# Designing a helical minibinder against a MerR-type domain

A single phenylalanine, set in a loop among leucine- and valine-rich helices, marks the binding site on this HTH merR-type domain-containing protein from Microbacteriaceae. The binder is a 73-residue minibinder with three helices. All structures and binding effects described here are computed, and none is measured in the laboratory.

Target sequence: MRIGEVSRRSGVSARSLRYYEQLGLISSERESNGYRRYDDVAVERAIVIQLLFGMDFPREIVTSVLACTGDAPAEAHDALAEQLTRVREDLSARIATLTATRRSIDEFLAERAA

Starting binder: DLLEEFEEEFEEILENNSDDPYDVLLRALRAIRDFRERVKADDGDLSEEDRREINRFIFRFLRKFLKRLKKRQ

Here is the predicted structure of the unmutated complex.
Amino acid sequence: MRIGEVSRRSGVSARSLRYYEQLGLISSERESNGYRRYDDVAVERAIVIQLLFGMDFPREIVTSVLACTGDAPAEAHDALAEQLTRVREDLSARIATLTATRRSIDEFLAERAA
Amino acid sequence: DLLEEFEEEFEEILENNSDDPYDVLLRALRAIRDFRERVKADDGDLSEEDRREINRFIFRFLRKFLKRLKKRQ
């Protein structure tokens, strides 16, 4: 199928599909007439890519997730687990900082009510 | 069969009351890896058509999984 039908079936814009192809996250075959052709796996793959970016995963994580859903070697899975661990640690640190800030505000407001 | 076991495992992962979406995603990806390994153990070398069908199946489930995970956010 051509990019317009992939876009219609996936709900992913053609601009985004071209971007994903530039990043190497989806692939196509060139036909003899020069048009790009995609298989029906590309529809499901594009939806997954859009969902991952919509969850604010950085490109490196999206690439690793897609590699791990394919027939990838064990080291690709280990690399993803390490990357996710680092993202999780960064988020935990940011949550701790925000929690401390909220606690300070709560204490200020409680002192005013007293 | 392998497909039904895989589907049940994904449902169990989603029913877990963990609020950490990264932990849930990592568990789902481990389940995908284990499923691919079991398929290889059963059939050895897969035809290109069989590989595409397995890939389509896995992406369809990952899509459903991510949509449900995102809604719980």
């Amino acid at each position: 199928m051509r990019i317009g039908e992939v876009s219609r079936r996936s709900g992913v814009s053609a601009r985004s599909l071209r971007y994903y192809e530039q990043l190497g996250l989806i692939s196509s075959e060139r036909e003899s007439n020069g048009y790009r052709r995609y298989d029906d796996v590309a529809v499901e793959r594009a939806i997954v890519i859009q969902l991952l970016f919509g969850m604010d995963f950085p490109r490196e994580i999206v690439t690793s997730v897609l590699a791990c859903t394919g027939d990838a070697p064990a080291e690709a899975h280990d690399a993803l687990a390490e990357q996710l661990t680092r993202v999780r640690e960064d988020l935990s640190a940011r949550i701790a900082t925000l929690t401390a800030t909220r606690r300070s505000i709560d204490e200020f407001l409680a002192e005013r009510a007293a | 069969d392998l497909l039904e076991e895989f589907e049940e495992e994904f449902e169990e992962i989603l029913e877990n009351n963990s609020d950490d979406p990264y932990d849930v995603l990592l568990r789902a990806l481990r389940a995908i890896r284990d499923f691919r390994e079991r398929v290889k153990a059963d059939d050895g070398d897969l035809s290109e058509e069989d590989r595409r069908e397995i890939n389509r199946f896995i992406f369809r489930f990952l899509r459903k999984f991510l949509k449900r995970l995102k809604k719980r956010q």

The binder's second helix lies against target F57, V65, A81 and L84, while its third runs along target E44, V48, L51 and M55. Each round mutates the binder and compares the result with the working design, the best one so far.

## The hydrophobic centre

In round 1, I32N+L66K is predicted to impair binding severely. Binder I32 originally rests against target T69, and binder L66 against target L51 and L52, but the variant cannot be placed reliably. Polar or charged groups probably suit these spots poorly, though either mutation could be responsible.

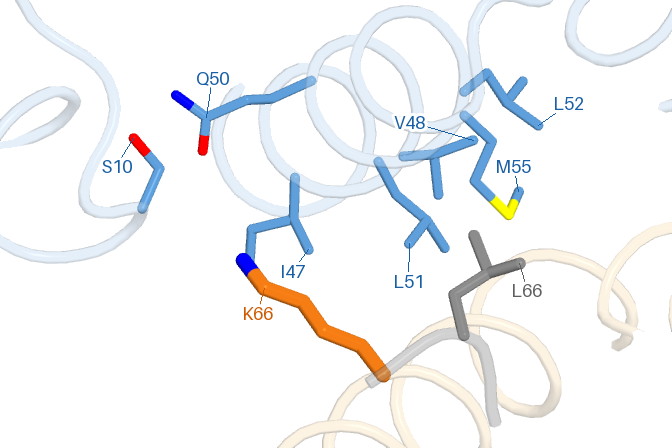
L66K near target V48, L51, L52 and M55, with the old side chain gray, the new one orange and target residues blue. The close-ups each come from a single predicted structure, whose polar contacts are dashed; only those that persist from model to model count as bonds in the text.

Round 2 tries L25D+F59W, with a large predicted loss of binding. No dependable binding arrangement emerges. Aspartate puts a charge where leucine met target F57, and tryptophan may overfill the space that phenylalanine occupied among target V41, E44, R45, V48, L66 and T69.

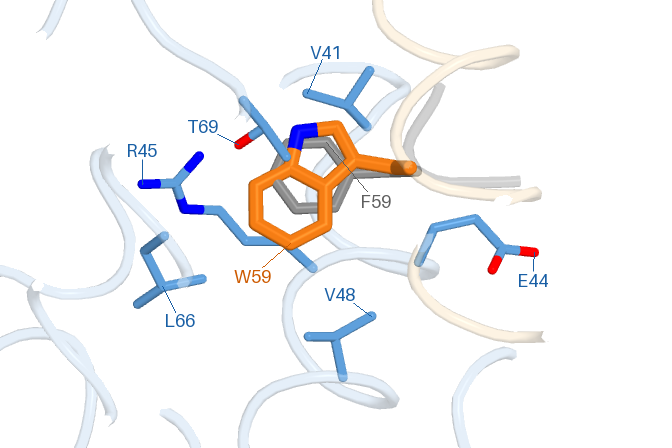
F59W among target V41, E44, R45, V48, L66 and T69.

F59L+K67R, in round 3, is predicted to improve binding and becomes the working design. The smaller leucine retains target E44, R45 and T69, arginine takes over lysine's contact with target L51, and binder L25 reaches target V65. An aromatic ring thus appears unnecessary at position 59.

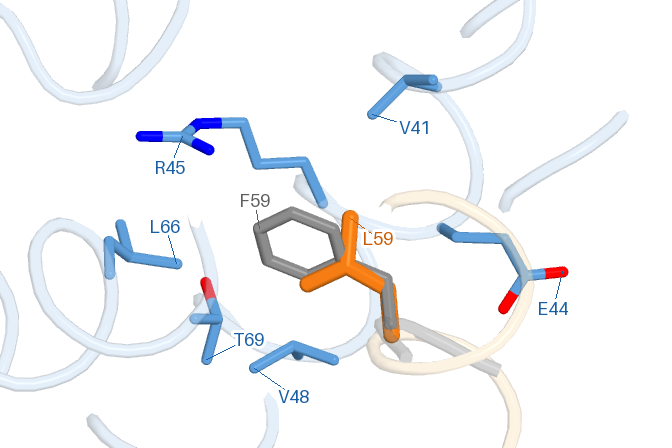
F59L among target V41, E44, R45, V48, L66 and T69.

Round 4 tests L66M alone, which is predicted to impair binding sharply. Methionine keeps leucine's contacts with target L51, L52 and M55 and adds target F57. Elsewhere, binder R60 loses its salt bridge to target E44, and binder R36 leaves target D71. The local contacts do not explain the loss.

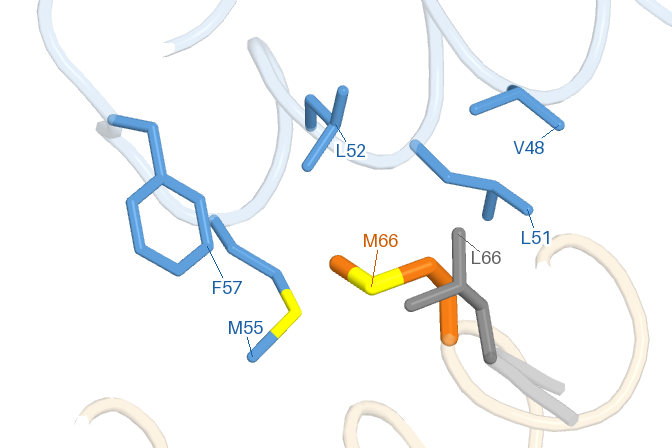
L66M beside target L51, L52, M55 and F57.

## The binder's loop and third helix

Round 5 brings F61E, which is predicted to improve binding and is kept. Neither side chain consistently touches the target, although binder K70 now meets target M55. The benefit is presumably indirect, perhaps arising from how the third helix sits.

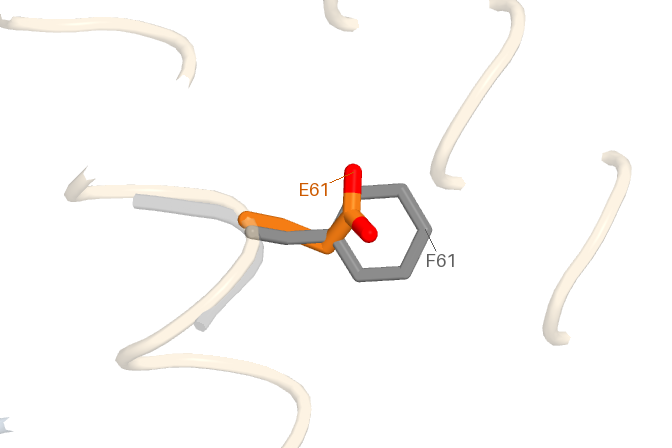
F61E, with no target residue close enough to be drawn.

For D20Y+R51H in round 6, the prediction is greatly impaired binding. In the binder's loop, D20 grazes target R88, whereas tyrosine leans on target L91. The binder shifts, and its Y22 loses that same leucine, suggesting competition between the tyrosines. Position 51 only brushes target D71 before and after.

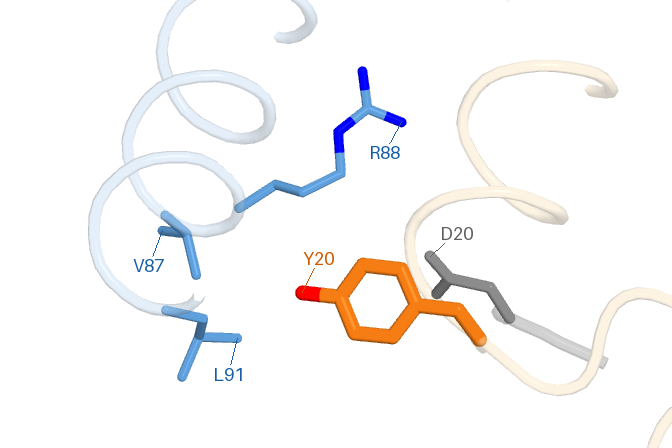
D20Y near target V87, R88 and L91.

Round 7, D20Q+I58R, is predicted to impair binding heavily. Glutamine makes no lasting target contact. Arginine keeps isoleucine's contact with target T69 and hydrogen-bonds to the target G70 backbone, but binder R36 loses its hold on both residues, possibly through crowding. Binder Y22 again leaves target L91.

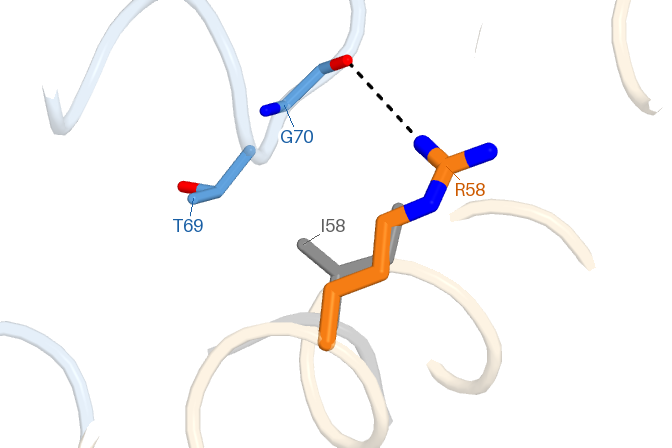
I58R beside target T69 and G70.

In round 8, I32V+R63A is predicted to improve binding, and both mutations are carried forward. Valine only skims target C68 and T69. Alanine gives up arginine's salt bridge to target E44 and lightly touches target I47, V48 and L51. Meanwhile binder D20 pairs with target R88, and binder R56 reaches target E44. Smaller side chains may let the helices settle more favorably.

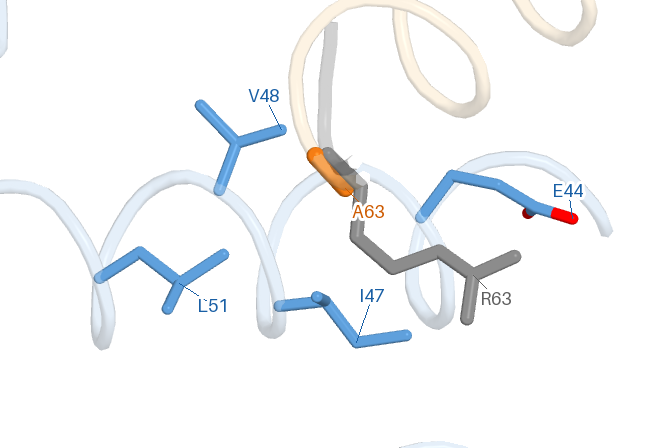
R63A near target E44, I47, V48 and L51.

D20W+R60Y is predicted to impair binding in round 9. Tryptophan loses the salt bridge to target R88 without finding another partner, and tyrosine replaces the bridge to target E44 with a glancing contact. Removing these complementary charges is a plausible cause.

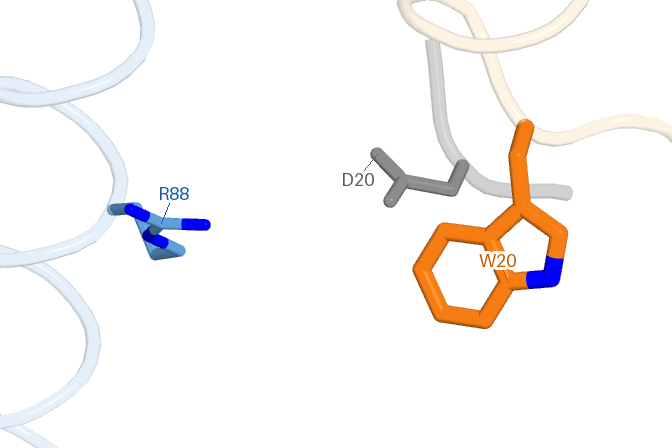
D20W near target R88.

Round 10 combines D20N+L69F, and the model predicts impaired binding. Asparagine resembles aspartate in shape but lacks its charge, and the link to target R88 disappears. Phenylalanine meets target M55 as leucine did. Every replacement of binder D20 has accompanied a loss, though always alongside another mutation.

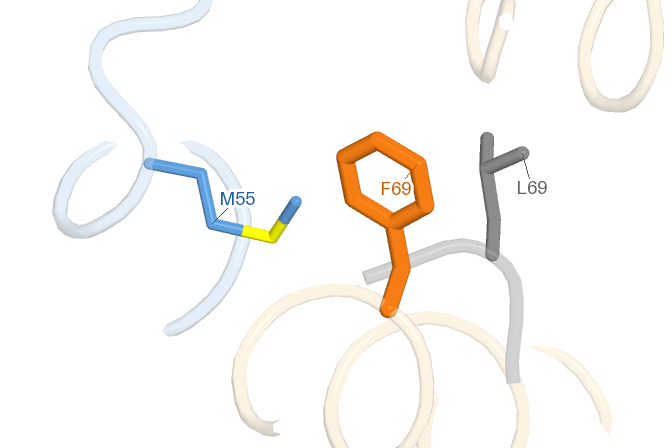
L69F beside target M55.

## The third helix from target V41 to M55

Round 11, R56M+L59Y, leaves predicted binding about the same and is set aside. Methionine extends arginine's contact with target E44 to target D40 and V41. Tyrosine keeps leucine's neighbors, adds target V41 and hydrogen-bonds to target R45 and T69. Binder Y22 and I58 lose contacts, which may offset these gains.

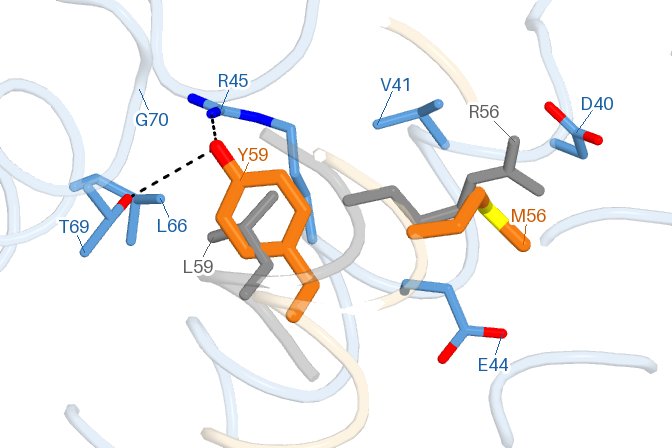
L59Y and R56M near target D40, V41, E44, R45 and T69.

With R51Y+K70I in round 12, predicted binding hardly changes, so the working design stays. Neither arginine nor tyrosine at position 51 engages the target. Isoleucine touches target M55 just as lysine did, suggesting that this contact needs no positive charge.

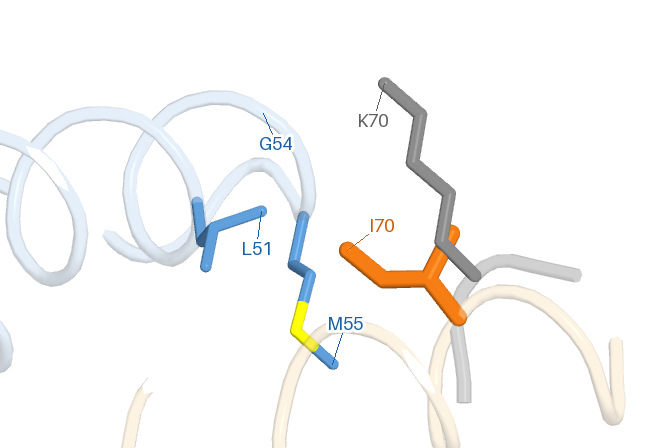
K70I near target L51, G54 and M55.

In round 13, L66K+L69I is predicted to impair binding drastically. The original leucines cover target L51, L52 and M55, while the variant has no trustworthy placement. Since leucine to isoleucine is a conservative change and round 1 also contained L66K, the lysine in a nonpolar patch is the likelier cause.

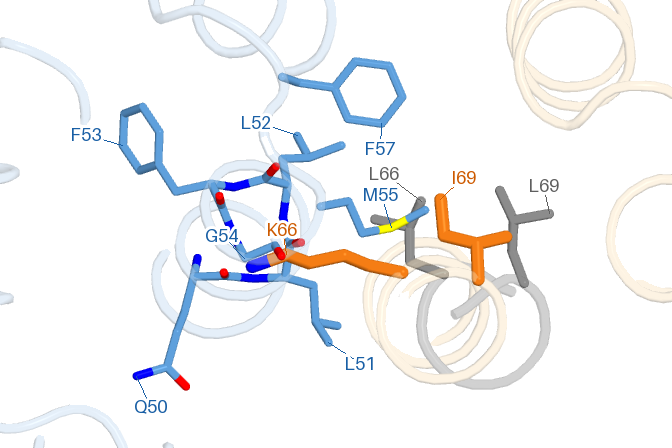
L66K and L69I, laid onto the earlier design's pose, near target L51, L52, M55 and F57.

## The second helix, target R88 and the G70–D71 loop

Round 14 introduces D23H+E37A, which has little predicted effect on binding and is not retained. Histidine drops aspartate's faint contact with target R88, and position 37 stays clear of the target. Binder D20 also loses its salt bridge to target R88, so that bridge appears dispensable here.

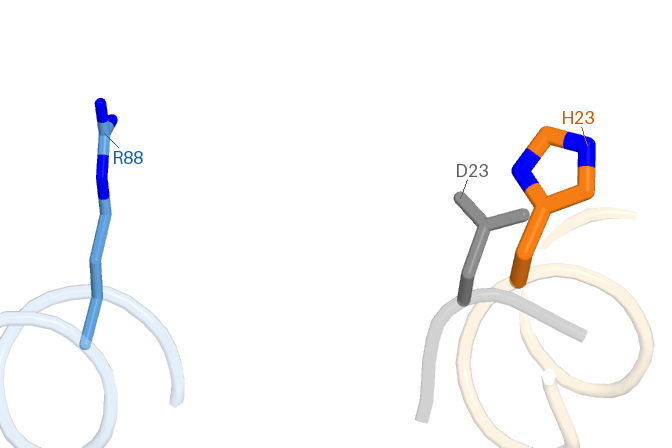
D23H near target R88.

D23E+R51E, in round 15, is predicted to improve binding and joins the working design. The longer glutamate at position 23 turns a marginal contact into a salt bridge with target R88. Binder E51 hydrogen-bonds to the target D71 backbone, where arginine made no regular contact, despite bringing like charges together. Binder N55 also bonds to the target T69 backbone. The mutations' separate contributions are unknown.

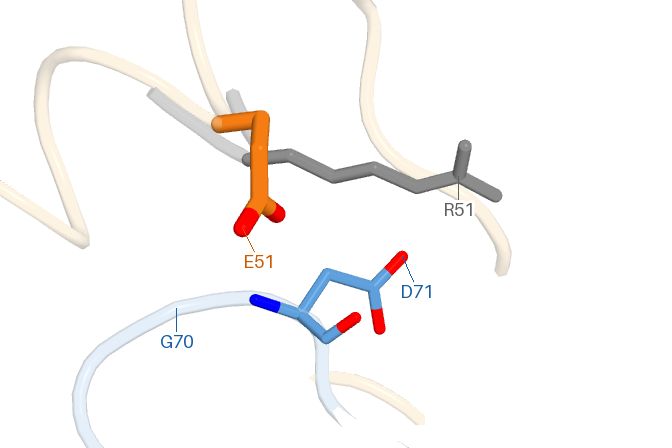
R51E beside target G70 and D71.

Round 16 tests V32I+N55L, and predicted binding is essentially unchanged, so neither is kept. Isoleucine restores a firmer contact with target T69. Leucine trades asparagine's hydrogen bond for nonpolar contact with target V41 and T69, while binder E51 loses its backbone bond. The exchanges seem to balance.

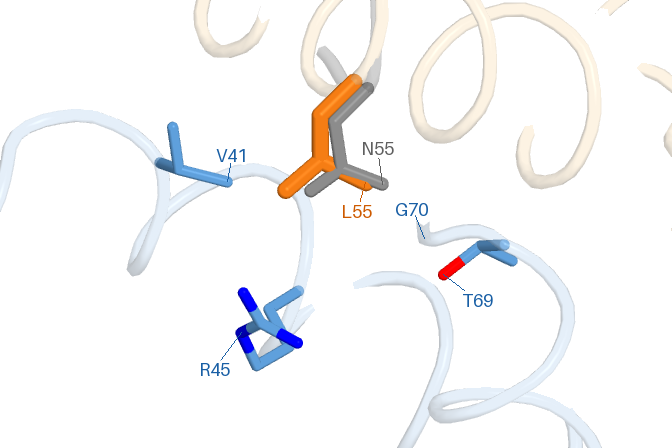
N55L near target V41, R45, T69 and G70.

In round 17, L29M+R36W is predicted to improve binding, giving a new working design. Methionine keeps leucine's contacts with target V65 and L80 and adds target C68. Tryptophan preserves arginine's hydrogen bonding to the target T69 and G70 backbone while also covering target D71. Binder K40 gains a salt bridge to that aspartate, though binder E51 loses its backbone bond. Fuller coverage of this region may explain the gain.

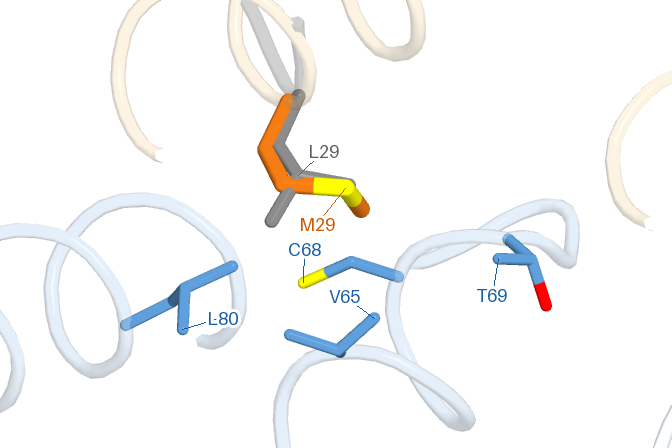
L29M among target V65, C68, T69 and L80.

R33P+L66M makes no appreciable difference to predicted binding in round 18 and is left out. Proline touches target H77 as arginine did. Methionine keeps target L51 and L52 and adds target M55 and F57. The contrast with round 4 suggests that the cost of L66M depends on the surrounding sequence.

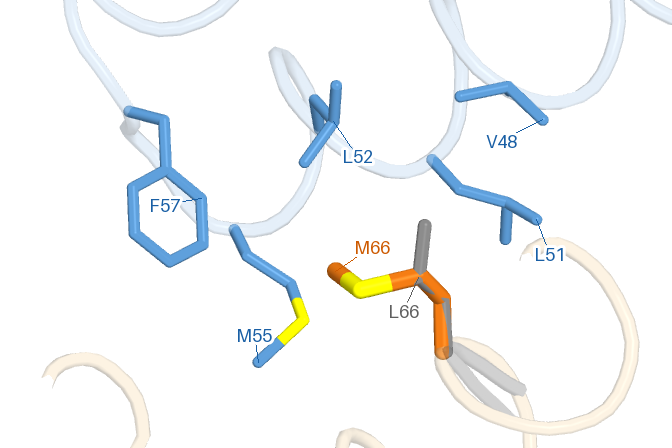
L66M near target V48, L51, L52, M55 and F57.

Round 19 tries E9R+M29P, which is predicted to impair binding substantially. Position 9, on the first helix, contacts no target residue before or after. Proline retains target L80 but loses methionine's reach to target V65 and C68. Lost packing and a distorted helix are plausible causes, although E9R is not tested separately.

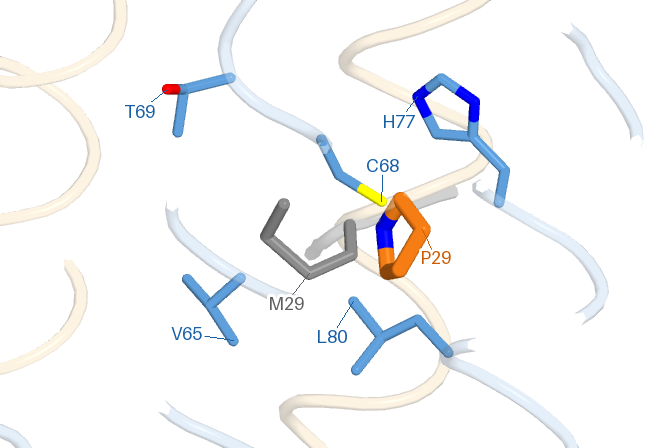
M29P near target V65, C68, T69 and L80.

## The complete interface

The best design comes from round 17 and carries D23E+L29M+I32V+R36W+R51E+F59L+F61E+R63A+K67R. It is predicted to bind far better than the starting binder, and its interface is modelled with confidence.

Final binder: DLLEEFEEEFEEILENNSDDPYEVLLRAMRAVRDFWERVKADDGDLSEEDEREINRFILRELAKFLRRLKKRQ

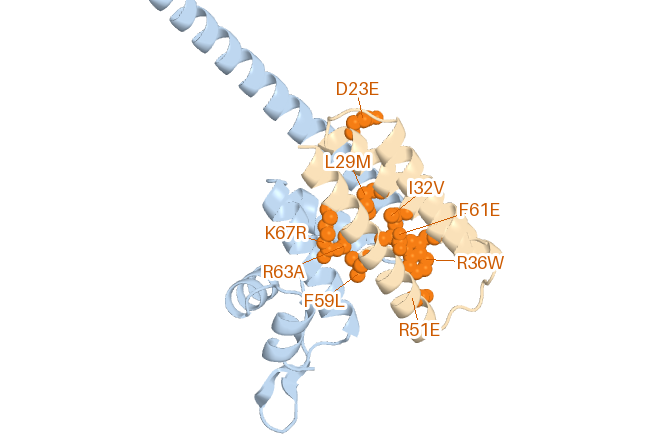
The final complex, with the target pale blue, the binder pale orange and side chains that differ from the start as orange spheres.

## What the target asks of a binder

The predictions favor a nonpolar core. On the second helix, binder Y22, L25 and L26 together cover target F57, A81, L84, V87 and L91, while M29 reaches target V65, C68 and L80. On the third, binder L59 sits by target V48 and T69, binder L66 covers target L51 and L52, and binder L69 meets target M55. Leucine is the safest choice at 66, and small side chains appear suitable at 32 and 63.

Around this core, the predictions favor complementary polar groups. Binder D20 pairs with target R88, binder K40 with target D71, and binder R56 and R60 with the acidic patch at target D40 and E44. Binder W36 and N55 supply hydrogen bonds near target T69. Glutamates at 23 and 51 are favored as a pair, though their salt bridge and backbone bond are not evident in the final model. Glutamate at 61 helps without touching the target.

The predictions argue against charges at binder positions 25, 58 and 66, proline at 29, tryptophan at 59 and replacing D20, although each of these warnings rests on paired mutations. Extra contacts alone do not reliably improve predicted binding.